# Fitting a minibinder to a helical face of recombination protein O

How do you cover a greasy patch without offending the polar groups around it? The target here is the recombination protein O N-terminal domain-containing protein from Mycoplasmopsis felis. Its site mixes leucines, alanines and aromatic rings with charged and hydrogen-bonding side chains, and a 90-residue, four-helix binder has to accommodate them all. Every structure and outcome below is a model's prediction, plausible but never checked by measurement.

Target sequence: MINGIVLEIHQTGENDFLVSFFTSNDLLTLYTQGLNKQTSKNRNNLQIGSIVEIEYFKARLKDKIGRMKKVNLLVNISLIDIKINLFVSDIVKLFKNINQKNHLYNEYLTHIKKINQDNVDLFLAYFYAQAHYLFWCPT

Starting binder: SKEEAIERFDRLIKAFKYVVDNPDEFKELFGDDDDDEVKELLEMIRQIVDNEEEYKKLFLKIAKEDDDDDDDDDFDVLLKFFSNVAILNN

Predicted starting complex, target first:
């Protein structure tokens, strides 16, 4: 069981999905079925940018994709506000492209509950400055 | 697209200018009394704002060279920008 930030949900077939998470260790991609169904318990817990607790079956073979079992919502990020929506879109792309994942992950977990429509620009500046600092000083 | 990349850069610079104008608000939100990392981030933001024209020239050069369409290309421009800024400051 591990915590992660929901990055992307990709439908690969009629009922087949790949879900990507940003974790303290690395990007984690898991296979699941049925997220398009109204009865899916996991559908509502997989909001982009939200922090979740993930139960999954590891693949037996190295470099193979595991299977998602259950996802529990820990922190929900409302995307109704357009500025918050744009910030989350940027941060998801940033997490996909940064090699120093552990520090950004911890900073997101520490601070993201405080985001609101009035301080979004401070969050934007903070996380881009953090990413730039990590390019400069990679430890 | 190039226009989307420029809009993203302009939004980021606007946010950096707000931080420079409100440094105590930035420190209070993300740090505590002895958080040297937040102070270093603020100094780095100030340097970018103080040299905005030079950084904008670099960004526009990178955006011009990346003339393909498609969604994630505007974010790739920003990543290339940060990588080039790190090299110039070393």

Each mutant is made from the running best and compared with it. Changes are always in the binder, and residues on the other side are marked as the target's.

## Helix 4 and the central contacts

Problem: L78 in helix 4 rests against target Y128. What does L78F do?

Solution: Computed binding holds about steady, so the starting design stays. F78 meets the same tyrosine, suggesting that either hydrophobic side chain will serve.

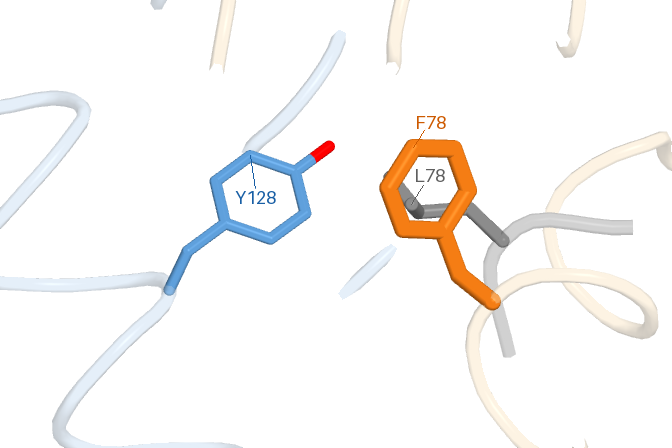
L78F beside target Y128, with the old side chain gray, the new one orange and target residues blue. Each close-up shows one of several predicted models, with close polar atoms joined by dashes; the text follows the consensus of the predictions, so the two can differ.

Problem: A15 touches target D121 and L124, while L29 lies against target K114, N119, L122 and F123. L41 covers target Y126, A129, Q130 and Y133, and I45 meets target A129. How does A15I + L29K + L41I + I45V fare?

Solution: Computed binding goes down sharply, and the model finds no reliable placement. A charge at the largely nonpolar position 29 could be costly, though no change is isolated.

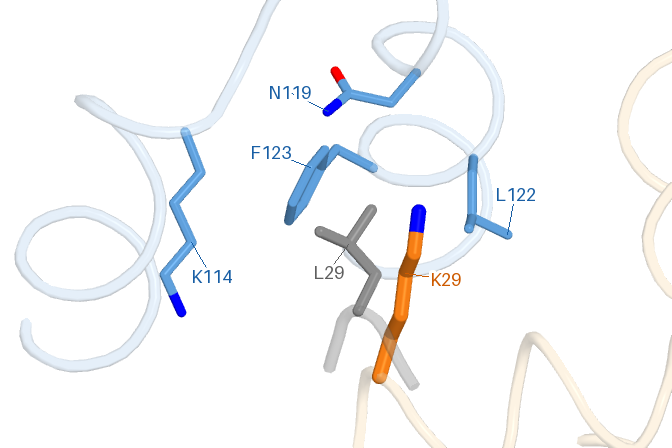
L29K with target K114, N119, L122 and F123.

## The loop and helix 3

Problem: D33, in the loop after helix 2, has no lasting target contact. What happens with D33Q?

Solution: Computed binding goes up, making this the running best. Q33 hydrogen-bonds to target Q130, probably helped by its longer reach and neutral amide. Contacts elsewhere also shift: A15 gains target A125 and L29 loses target K114.

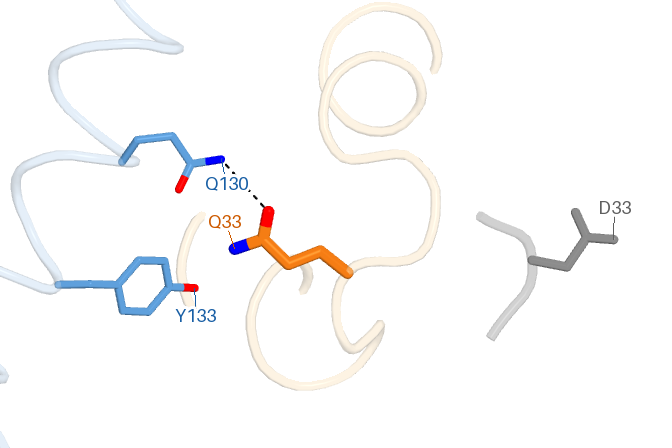
D33Q near target Q130 and Y133, with the old binder overlaid on the new pose.

Problem: In helix 3, L41 now touches target A129 and M44 touches target H132, while I45 and K61 have no steady partners. What comes of L41K + M44F + I45Q + K61M?

Solution: Up goes computed binding, and all four changes join D33Q in the running best. K41 keeps target A129 and hydrogen-bonds to target Q130, replacing the bond from Q33. F44 lies against target H132, Q45 hydrogen-bonds to the backbone of target A125, and M61 stays out of contact. The new polar pairings may help, but the credit belongs to the set.

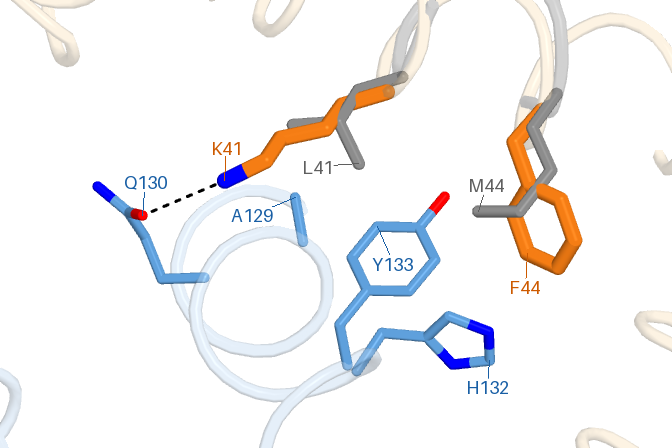
L41K + M44F with target A129, Q130, H132 and Y133.

## The binder's aromatic side chains

Problem: F16 touches target A125, F30 target Y126 and Q130, and F44 target H132. F75 nestles among target K93, L94, N97 and Y128. What about F16I + F30Y + F44Y + F75R?

Solution: Computed binding goes far down, with no dependable pose. One suspect is arginine 75, which would put a positive charge near target K93.

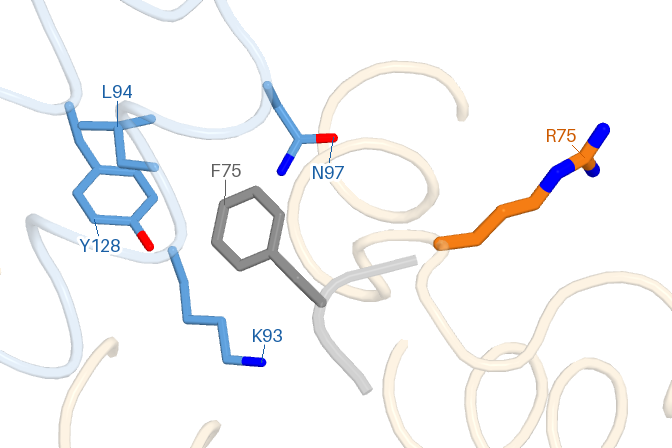
F75R overlaid on the earlier pose, with target K93, L94, N97 and Y128.

Problem: L12 meets target L124 and Y128, and A15 meets target D121, L124 and A125. E25 touches target L122, and F82 target Y128. How does L12E + A15H + E25M + F82T do?

Solution: The complex becomes uncertain as computed binding goes steeply down. Burying a carboxylate at 12 or crowding position 15 might contribute, but the causes cannot be separated here.

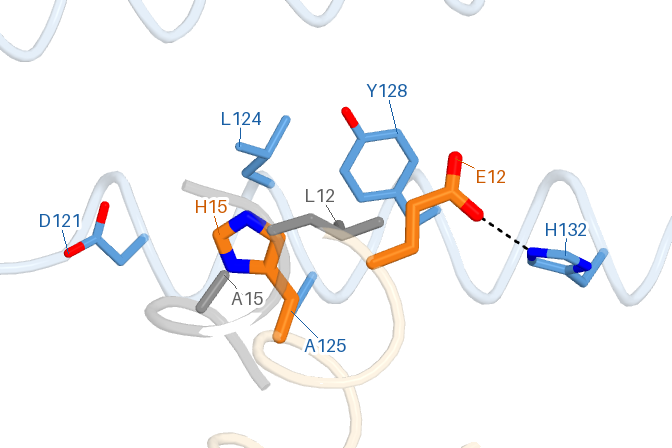
A15H + L12E with target D121, L124, A125, Y128 and H132.

Problem: Q33 grazes target Y126 and Q130, F44 touches target H132, and F75 and F82 both meet target Y128. What follows from Q33E + F44M + F75I + F82L?

Solution: Computed binding goes down a long way. E33 hydrogen-bonds to target Q130 and M44 keeps target H132. However, I75 only brushes target N97, and L82 shifts to target H132 and F135. Taking both rings away from target Y128 is a plausible cause.

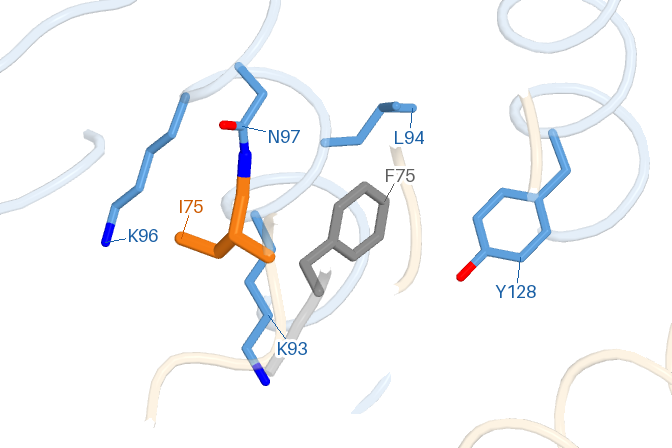
F75I with target K93, L94, K96, N97 and Y128.

## Around target L122

Problem: E25 in helix 2 leans on target L122. What does E25M do alone?

Solution: It sends computed binding sharply down and leaves no trustworthy pose. Methionine seems a natural neighbor for leucine, so the contacts do not explain this. The change could also account for the loss in the earlier mutant containing it.

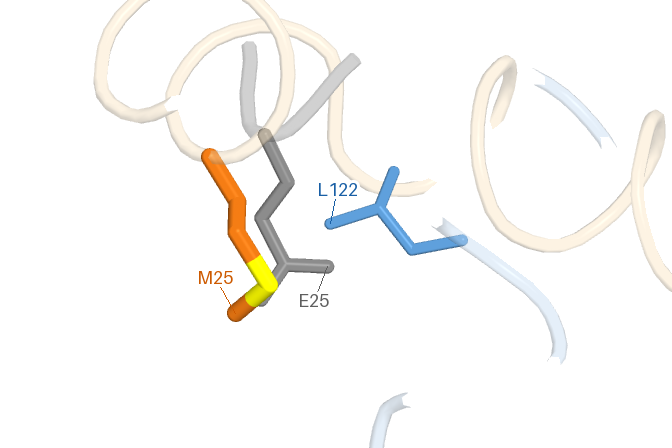
E25M beside target L122.

Problem: V19 in helix 1 sits against target L122 and A125. What is the effect of V19I?

Solution: Computed binding goes down heavily, and the binder has no clear placement. Isoleucine adds only one carbon, which suggests very little spare room.

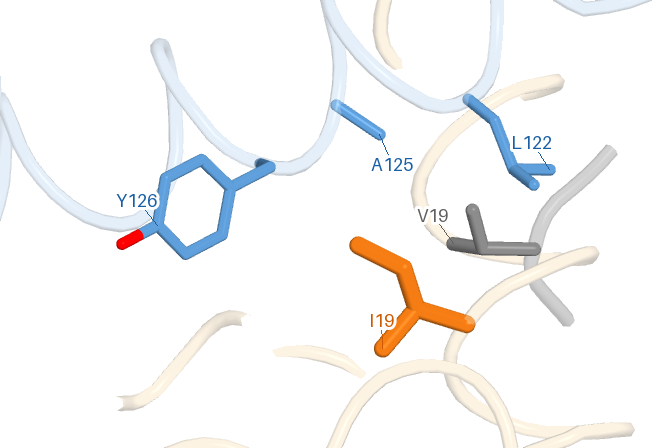
V19I with target L122, A125 and Y126.

## Helix 3 and the flanks

Problem: Q45 hydrogen-bonds to the backbone of target A125, and binder A86 touches target W136. E37 and L58 lack steady partners. Where does E37D + Q45M + L58Y + A86E lead?

Solution: Computed binding goes down markedly. M45 cannot make that hydrogen bond and only skims target A125, while D37, Y58 and E86 make no lasting contact. R11 also loses its salt bridge to target D90. Any of these lost contacts could matter.

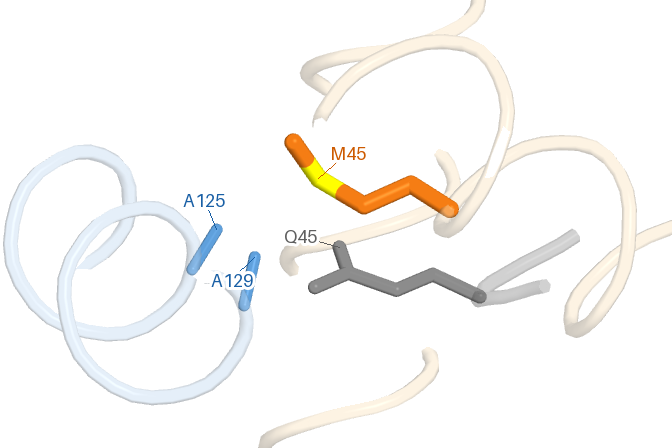
Q45M with target A125 and A129.

Problem: Y18 in helix 1 lies across target D121 and L122. How does Y18D fare?

Solution: Computed binding goes far down. D18 gives up the ring's packing and brings a negative charge close to target D121, so repulsion probably compounds the lost surface.

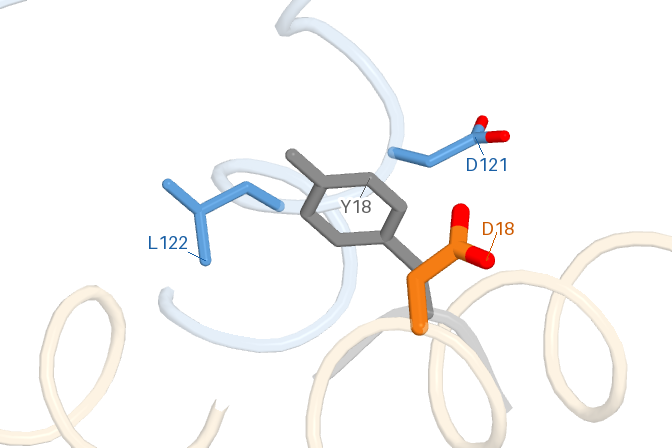
Y18D with target D121 and L122.

Problem: F44 rests on target H132. What does F44Y do by itself?

Solution: Computed binding is essentially unchanged, and the running best keeps F44. Y44 leaves target H132 and lightly touches target W136. This position appears forgiving, so F44Y alone is unlikely to explain the earlier loss in a mutant carrying it.

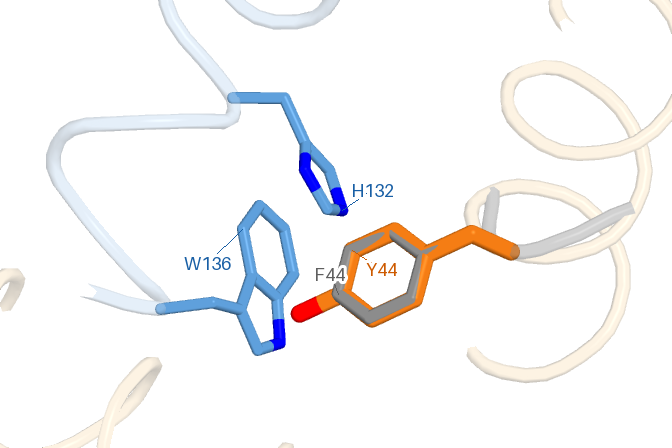
F44Y with target H132 and W136.

## Helix 1 and its partners across the site

Problem: A15 meets target D121, L124 and A125, and F30 meets target Y126 and Q130. L79 touches target N97 and F135, and F82 target Y128. What results from A15N + F30M + L79D + F82R?

Solution: Down goes computed binding, by a wide margin, and no convincing pose emerges. Three nonpolar contacts turn polar or charged, possibly making them costly to bury.

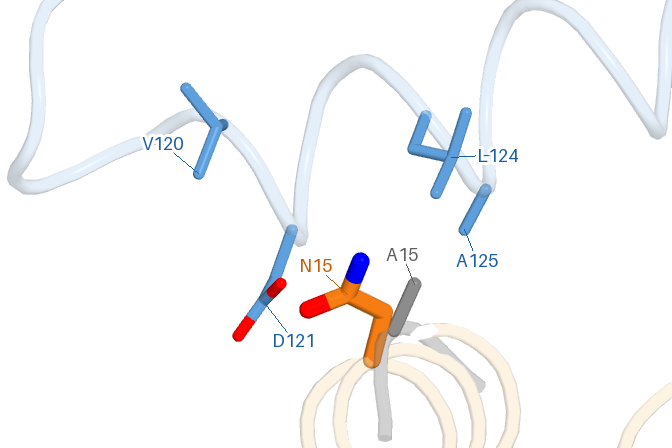
A15N overlaid on the earlier pose, with target V120, D121, L124 and A125.

Problem: R11 touches target L86 and forms a salt bridge with target D90. L12, F30 and L79 meet target Y128, Y126 and F135 respectively, among others. What about R11Y + L12M + F30Y + L79K?

Solution: Computed binding goes down greatly, with the pose unresolved. Tyrosine cannot supply the salt bridge, which is one possible reason among several.

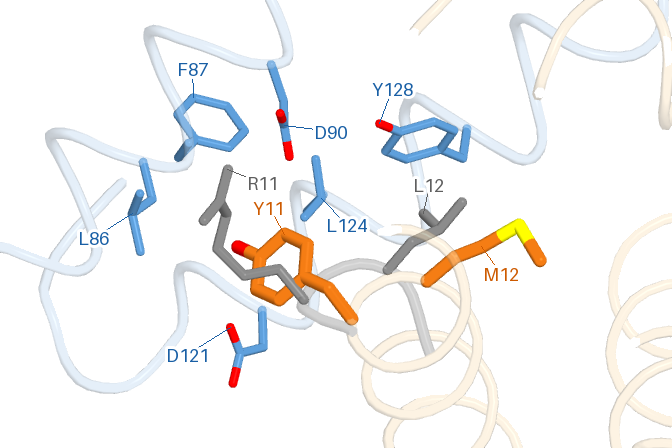
R11Y + L12M with target L86, F87, D90, D121, L124 and Y128.

Problem: A15 and V19 flank target A125, L78 touches target Y128, and binder A86 touches target W136. How does A15H + V19E + L78M + A86L turn out?

Solution: The model cannot settle on a complex, and computed binding goes sharply down. Larger side chains at 15 and 19 may keep helix 1 from lying close to the target.

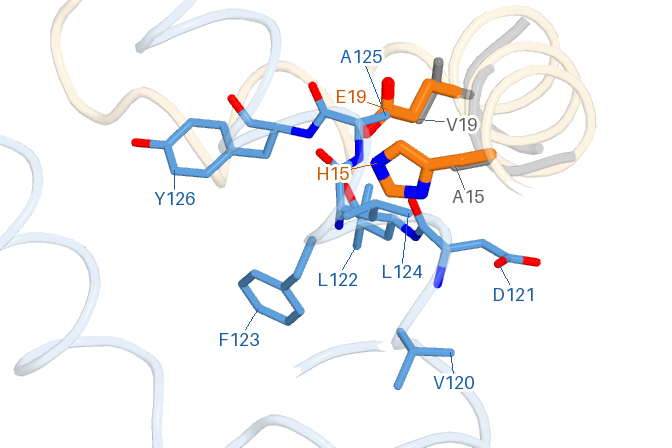
A15H + V19E overlaid on the earlier pose, with target residues V120 through Y126.

Problem: V19 meets target L122 and A125, and L29 covers target L122, F123 and Y126. D74 grazes target K93, which F75 also contacts. What does V19W + L29Y + D74E + F75V do?

Solution: Computed binding goes far down and the binder shifts. W19 hydrogen-bonds to the backbone of target L122, and Y29 makes a backbone hydrogen bond with target H111. E74 and V75 lose touch, and R11's salt bridge breaks. Extra bulk at 19 may force the move, although it is not isolated.

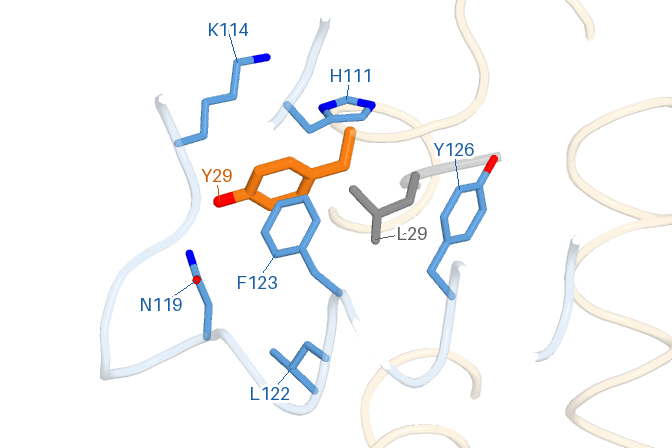
L29Y with target H111, K114, N119, L122, F123 and Y126.

Problem: R11 pairs with target D90, K14 and Y18 touch target D121, and D74 brushes target K93. What happens with R11W + K14S + Y18E + D74E?

Solution: Computed binding goes down steeply, leaving no credible pose. The mutant removes two positive charges near target aspartates and adds an acid at 18, so poorer charge matching is a likely factor.

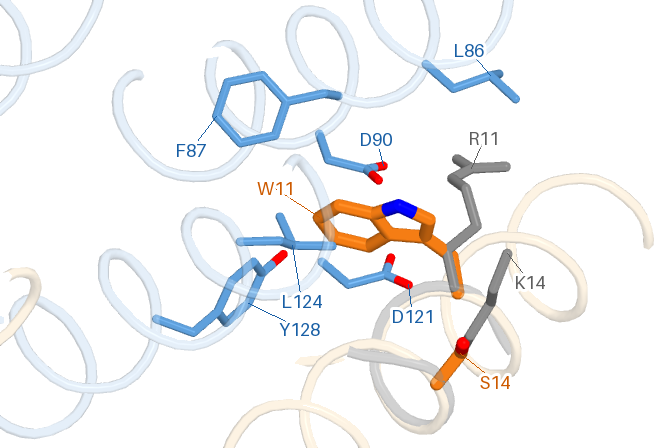
R11W + K14S overlaid on the earlier pose, with target L86, F87, D90, D121, L124 and Y128.

## What the target wants

The best design is D33Q + L41K + M44F + I45Q + K61M. Its computed binding is far above the start's, and its interface is confidently modelled.

Final binder: SKEEAIERFDRLIKAFKYVVDNPDEFKELFGDQDDDEVKEKLEFQRQIVDNEEEYKKLFLMIAKEDDDDDDDDDFDVLLKFFSNVAILNN

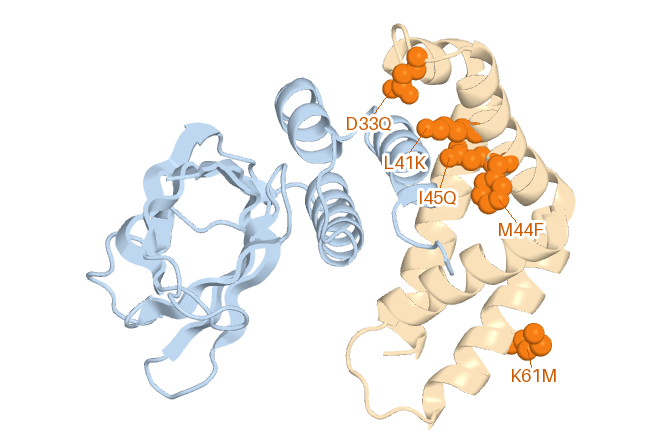
The final complex, with the target pale blue, the binder pale orange and side chains that differ from the start as orange spheres.

The predictions favor a close-fitting nonpolar center. Binder L12, F75, L78 and F82 surround target Y128, L29 and F30 cover target Y126, and compact A15 and V19 sit against target A125. Around these, the favored design sets R8 and R11 against target D90, K41 against target Q130, and Q45 against the backbone of target A125. It also carries a neutral glutamine at loop position 33.

Single changes give the firmest advice: keep Y18, V19 and E25, avoiding in particular an acid at 18 or extra bulk at 19. Position 78 accepts leucine or phenylalanine, and position 44 phenylalanine or tyrosine. Grouped changes suggest, less certainly, that a binder should avoid enlarging A15, giving up R11, removing the rings at 75 and 82, or putting charges into the nonpolar center.